# Nanobody recognition of a Lactococcus helix-turn-helix protein

The surface this nanobody covers on its target, a helix-turn-helix type 11 domain-containing protein from Lactococcus, is mostly helical, with aromatic and aliphatic side chains among charged and polar ones. All structures and binding effects described here come from computation, not measurement.

Target: MEREWYKDLRTKEELGEFLKVSDSTITRHIDEMKKSAKFSEYIHEYSKKILRIEFLGYCQFLEEKESKRKKML

Starting nanobody: QVQLVESGGGLVQAGGSLRLSCAASGFTSRILIMAWYRQAPGKEREWVAAIIVVTSVTRYADSVKGRFTISRDNAKNTVYLQMNSLKPEDTAVYYCNVVSADEYNTQYSYWGQGTQVTVSA

The two are predicted to dock like this:
Amino acid sequence: MEREWYKDLRTKEELGEFLKVSDSTITRHIDEMKKSAKFSEYIHEYSKKILRIEFLGYCQFLEEKESKRKKML
Amino acid sequence: QVQLVESGGGLVQAGGSLRLSCAASGFTSRILIMAWYRQAPGKEREWVAAIIVVTSVTRYADSVKGRFTISRDNAKNTVYLQMNSLKPEDTAVYYCNVVSADEYNTQYSYWGQGTQVTVSA
Repeated sequence: MEREWYKDLRTKEELGEFLKVSDSTITRHIDEMKKSAKFSEYIHEYSKKILRIEFLGYCQFLEEKESKRKKML
Repeated sequence: QVQLVESGGGLVQAGGSLRLSCAASGFTSRILIMAWYRQAPGKEREWVAAIIVVTSVTRYADSVKGRFTISRDNAKNTVYLQMNSLKPEDTAVYYCNVVSADEYNTQYSYWGQGTQVTVSA
């Protein structure tokens, strides 16, 4: 295991395994991140079949969604 | 001023237990990851365990699964490592690692000074 594995780029499968999130949820989140000026930089699409996500960037995305949800309540 | 203070290290016989603590203070950014690493003499630092704060999901290195448990106390920003069934090969300096991010997507990584764990045969 490299020194700080959570700073690595990850596949959708790895994100699901590491964070216990379903594939359909991750796919939806990636689509949201691609459309976001703030989070699109964390999505690296090298081809239609090769997609990599910055792990910490996805964690930041989840934290922001949770924070916005709490403010609306 | 961000500070990470590890404690709980010491000398223990094989089969014994120790509980490490890392008190995190001075954070103005949101904490994303709290983790433990270790470094044995002559070896590279290796990851041991982590909590992903937003999901509360825990992850462990294969070498410690079933023996070590990472947990945290939200109220104190303190992370713990409960180490059971300790083996001589667990001997190392254990380091706390905290990763945070600010509102501008800047990520920060912080390391404690480490605490020595020595497991005698």

Numbering runs sequentially along each chain, not by an antibody scheme. Each trial edits the best binder so far, called the parent, and is compared with it. Edits come in pairs, so neither can be credited alone.

## 1. Arg30 to Ser, Asn105 to Gly

In CDR1, Arg30 forms a salt bridge with target Glu63 and a hydrogen bond with Ser67. In CDR3, Asn105 hydrogen-bonds to target Lys38, Glu41, Tyr42 and Gln60. The pair is predicted to destabilize the complex. The binder shifts pose, with Ser30 making no lasting contact and the Gly105 backbone bonding to target Arg52. Two polar anchors have probably been lost together.

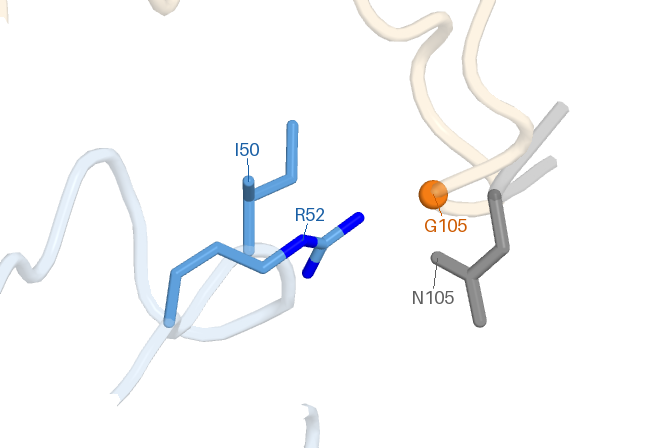
Asn105 to Gly near target Ile50 and Arg52, with the old binder overlaid on the new pose (old side chain gray, new orange, target blue). These views use one predicted model apiece and draw its polar contacts as dashes; a bond that most other predictions lack is treated as absent in the text.

## 2. Ile33 to Leu, Asn105 to Ser

Ile33 in CDR1 rests against target Tyr6 and Leu56, while Asn105 holds its hydrogen-bond network. A less stable complex is predicted. Leu33 keeps only Tyr6, and Ser105 only Tyr42. Serine appears too short to span the same partners.

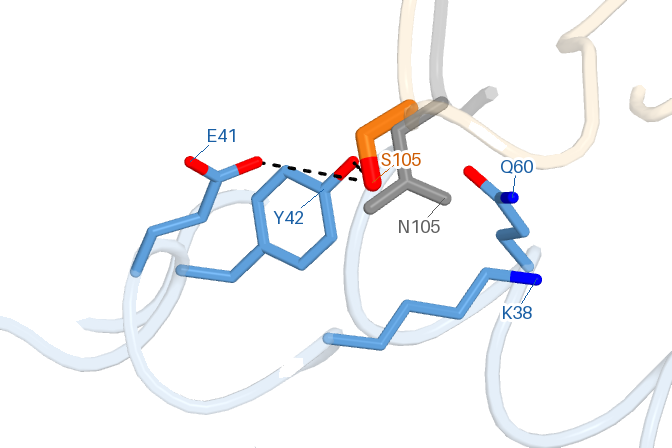
Asn105 to Ser, with target Lys38, Glu41, Tyr42 and Gln60.

## 3. Ile33 to Met, Glu103 to Thr

Ile33 contacts target Tyr6 and Leu56, whereas Glu103 in CDR3 only grazes Lys38. These edits are predicted to destabilize the complex strongly. No reliable pose emerges, so contacts cannot explain the loss.

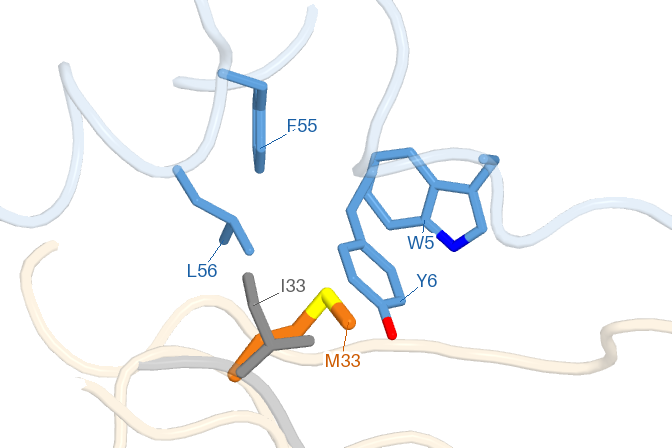
Ile33 to Met, with target Trp5, Tyr6, Phe55 and Leu56.

## 4. Arg30 to Tyr, Leu32 to Gln

Arg30 pairs with target Glu63, and its CDR1 neighbor Leu32 lies against Gln60. The predicted destabilization is large. The binder cannot be placed with confidence, though removing both a positive charge and a nonpolar contact from one loop is a plausible cause.

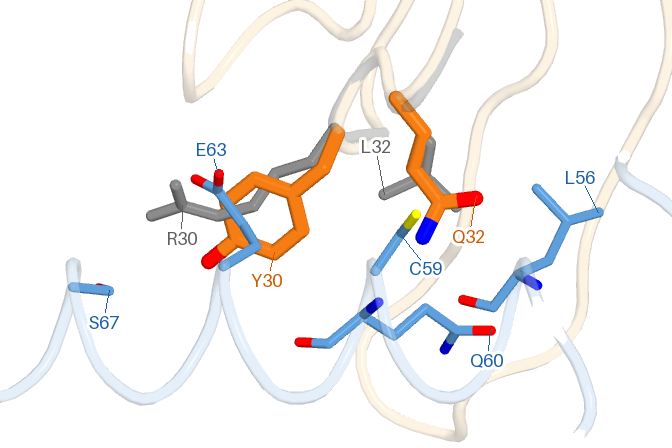
Arg30 to Tyr and Leu32 to Gln, overlaid on the parent's pose, with target Leu56, Cys59, Gln60, Glu63 and Ser67.

## 5. Ile33 to Thr, Ala50 to Leu

Ile33 meets target Tyr6 and Leu56, and Ala50 in CDR2 brushes Trp5. Together the edits are predicted to destabilize the complex severely, leaving the pose uncertain. Threonine may be too polar for its surroundings, or leucine too bulky.

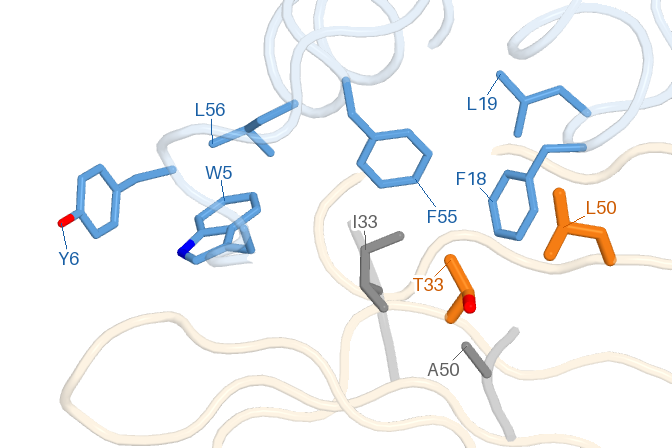
Ile33 to Thr and Ala50 to Leu, with target Trp5, Tyr6, Phe18, Leu19, Phe55 and Leu56.

## 6. Arg30 to Tyr, Thr55 to Pro

Arg30 engages target Glu63 and Ser67, while Thr55 in CDR2 lightly touches Leu19 and Leu62. The computed complex loses stability. In a different pose, Tyr30 meets target Tyr46, Ser47 and Ile50, and Pro55 meets His44. Losing the salt bridge or constraining CDR2 could disfavor the original arrangement.

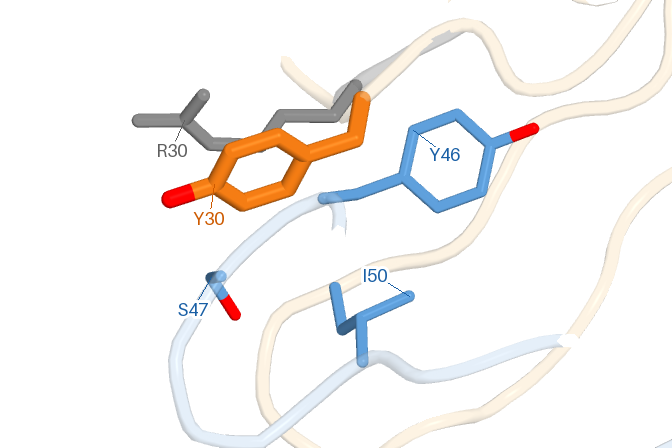
Arg30 to Tyr, with the old binder overlaid on the new pose, near target Tyr46, Ser47 and Ile50.

## 7. Ala50 to Lys, Thr55 to Ala

Both old residues make marginal contacts, Ala50 with target Trp5 and Thr55 with Leu19 and Leu62. A large drop in stability is predicted, with no dependable pose. As with leucine earlier, position 50 may lack room for the larger side chain.

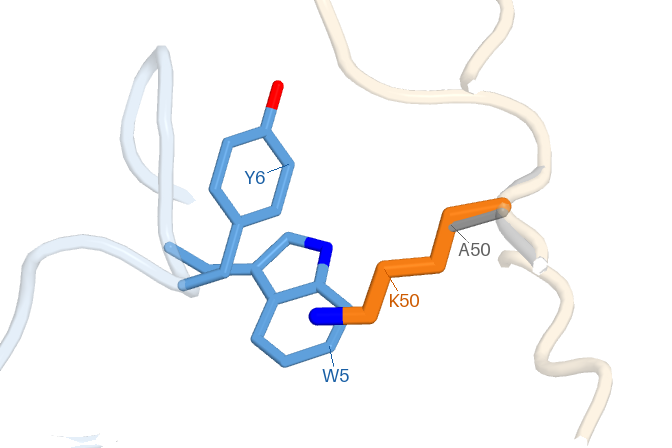
Ala50 to Lys, overlaid on the parent's pose, with target Trp5 and Tyr6.

## 8. Leu32 to Gln, Asn97 to Trp

Leu32 leans on target Gln60, and Asn97 in CDR3 hydrogen-bonds to Tyr6. This combination is predicted to destabilize the complex greatly. The pose is unresolved, so crowding of target Tyr6 by tryptophan remains a conjecture.

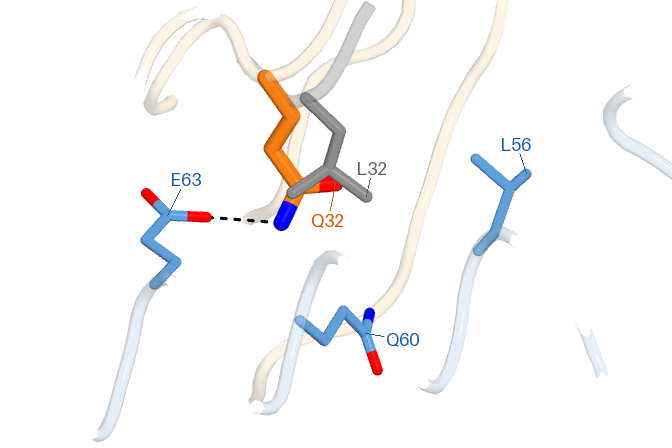
Leu32 to Gln, with target Leu56, Gln60 and Glu63.

## 9. Asn97 to Ile, Asn105 to Arg

Asn97 bonds to target Tyr6, and Asn105 to Lys38, Glu41, Tyr42 and Gln60. The pair is predicted to stabilize the complex, and the variant becomes the parent. Arg105 forms a salt bridge with target Glu41 and lies along Lys38 and Tyr42, suggesting a use for the length and charge that glycine and serine lack. Ile97 scarcely reaches Tyr6, which now bonds to binder Ser109. Target Gln60 trades its bond to binder Gln107 for one to the Asp102 backbone.

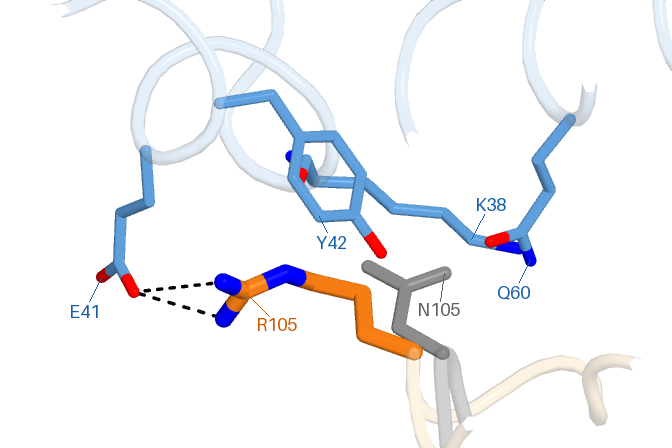
Asn105 to Arg, with target Lys38, Glu41, Tyr42 and Gln60.

## 10. Thr55 to Leu, Gln107 to Phe

Thr55 skims target Leu19 and Leu62, and Gln107 in CDR3 sits against Leu56. The prediction is a more stable complex, and both edits are carried forward. Leu55 packs against both target leucines, while Phe107 spans Tyr42, Leu56 and Gln60. Covering more nonpolar surface likely outweighs the loss of binder Arg30's bond to Ser67 and Ile33's contact with Leu56.

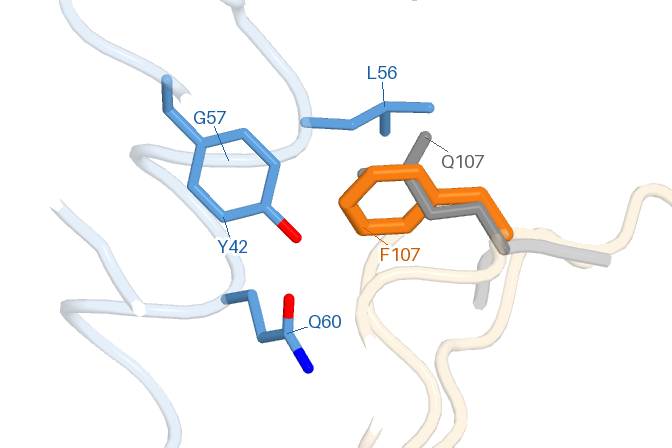
Gln107 to Phe, with target Tyr42, Leu56, Gly57 and Gln60.

## 11. Ile33 to Met, Arg59 to Phe

Ile33 now touches target Tyr6 and Phe55. Arg59 in CDR2 rests on target Phe18 and hydrogen-bonds to the backbone of Glu17 and Phe18. The edits are predicted to destabilize the complex. Met33 exchanges Phe55 for Trp5, and Phe59 contacts Trp5 and Phe18. Aromatic packing may not repay the backbone bonds, which phenylalanine cannot form.

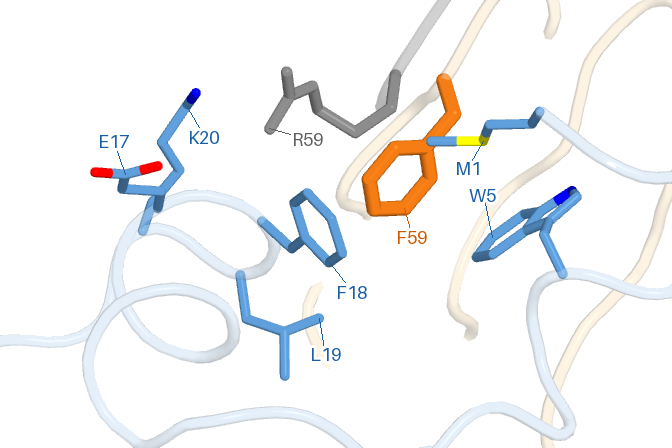
Arg59 to Phe, with target Met1, Trp5, Glu17, Phe18, Leu19 and Lys20.

## 12. Ile52 to Leu, Glu103 to Ser

Ile52 in CDR2 nestles among target Phe18, Leu19 and Phe55, while Glu103 grazes Lys38. Predicted stability falls. Ser103 has no lasting partner, Leu52 loses Phe18, and binder Ile33 and Leu55 also give up packing contacts. Side-chain shape seems to matter here even when size is unchanged.

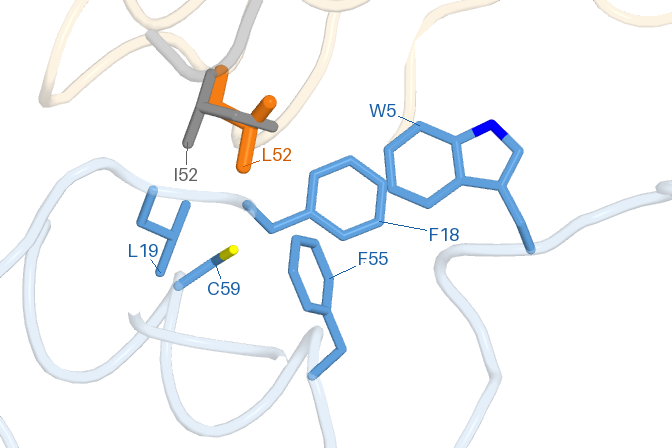
Ile52 to Leu, with target Trp5, Phe18, Leu19, Phe55 and Cys59.

## 13. Leu32 to Gly, Ile52 to Val

Leu32 covers target Cys59, Gln60 and Glu63, and Ile52 meets Phe18, Leu19 and Phe55. The result is a large predicted destabilization. Gly32 only brushes Glu63, Val52 loses Phe18, and binder Phe107 leaves Tyr42. Shrinking both residues probably loosens packing across the interface.

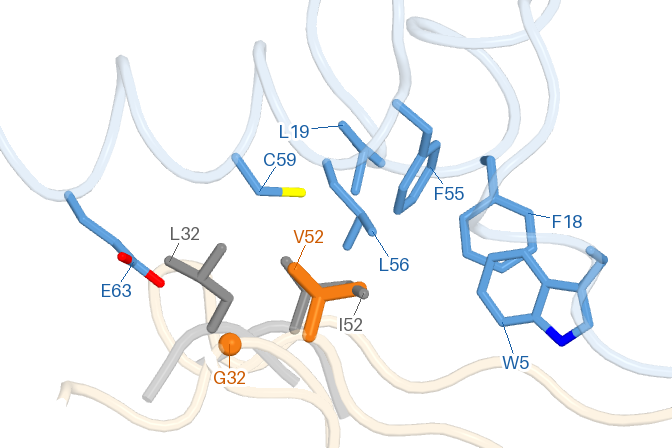
Leu32 to Gly and Ile52 to Val, with target Trp5, Phe18, Leu19, Phe55, Leu56, Cys59 and Glu63.

## 14. Ile33 to Val, Phe107 to Ser

Ile33 contacts target Tyr6 and Phe55, and Phe107 lies across Tyr42, Leu56 and Gln60. The pair is predicted to destabilize the complex. Each replacement retains only a faint contact with target Leu56, and binder Leu32 loses Cys59 and Glu63. The smaller side chains presumably leave nonpolar surface uncovered.

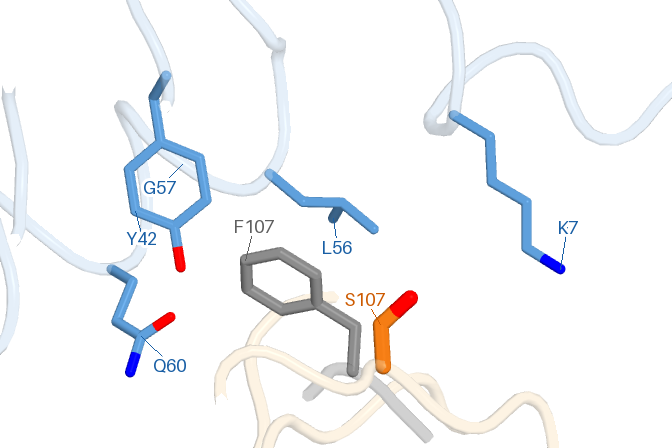
Phe107 to Ser, with target Lys7, Tyr42, Leu56, Gly57 and Gln60.

## 15. Arg30 to Tyr, Ser109 to Arg

Arg30 makes its salt bridge with target Glu63, and Ser109 in CDR3 bonds to Tyr6. The modelled complex is less stable. Tyr30 lies against target Glu63, Glu64 and Ser67, while Arg109 forms salt bridges with Glu2 and Glu4. These new charge pairs, probably exposed to water, seem not to offset the interactions surrendered.

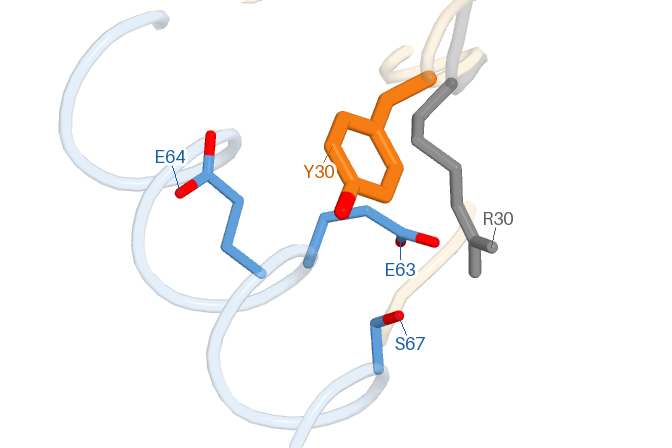
Arg30 to Tyr, with target Glu63, Glu64 and Ser67.

## 16. Ala101 to Tyr, Tyr104 to Gly

In CDR3, Ala101 touches target Gln60, and Tyr104 has no steady partner. The edits are predicted to stabilize the complex, and both are kept. Tyr101 extends over target Gln60, Glu63 and Glu64 and hydrogen-bonds to Glu63. Binder Arg30 regains Ser67, although Leu32 loses Gln60. The ring and hydroxyl plausibly suit this polar helix face. Gly104 makes no lasting contact, so its contribution is unclear.

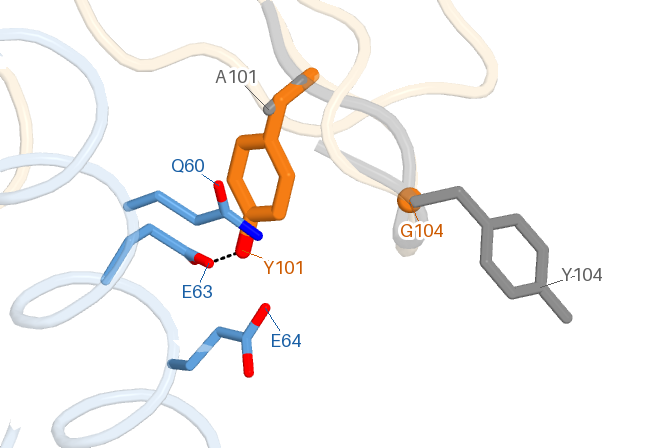
Ala101 to Tyr and Tyr104 to Gly, with target Gln60, Glu63 and Glu64.

## What the target favors

The best design comes from trial 16 and carries Leu55, Ile97, Tyr101, Gly104, Arg105 and Phe107. Its complex is confidently modelled and predicted to be far more stable than the starting one.

Final nanobody: QVQLVESGGGLVQAGGSLRLSCAASGFTSRILIMAWYRQAPGKEREWVAAIIVVLSVTRYADSVKGRFTISRDNAKNTVYLQMNSLKPEDTAVYYCIVVSYDEGRTFYSYWGQGTQVTVSA

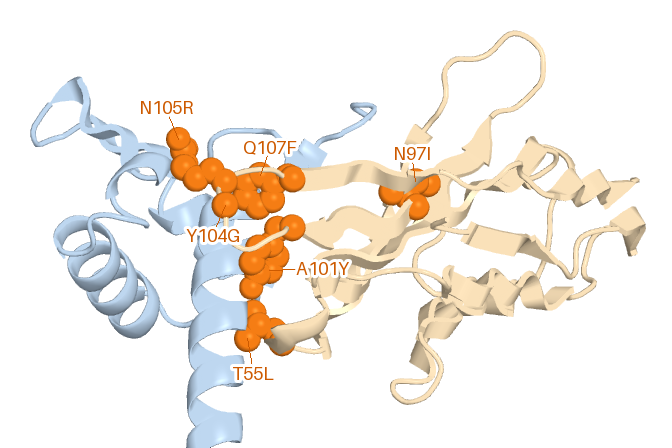
The final complex, with the target pale blue, the binder pale orange and the changed side chains as orange spheres.

The predictions favor close nonpolar packing on target Tyr6, Phe18, Leu19, Tyr42, Phe55, Leu56 and Leu62, supplied by binder isoleucines at 33 and 52, leucine at 55 and an aromatic ring at 107. Around this, they favor arginines at binder positions 30 and 105, facing target Glu63 and Glu41. Leucine at 32 and tyrosine at 101 cover the helix around target Glu63, and arginine is preferred at 59, although it ends up near the like charge of target Lys20.

Within the limits of paired edits, the predictions argue against shrinking or reshaping the packing residues, giving up the arginines, introducing proline at 55 or tryptophan at 97, and enlarging binder Ala50 beside target Trp5.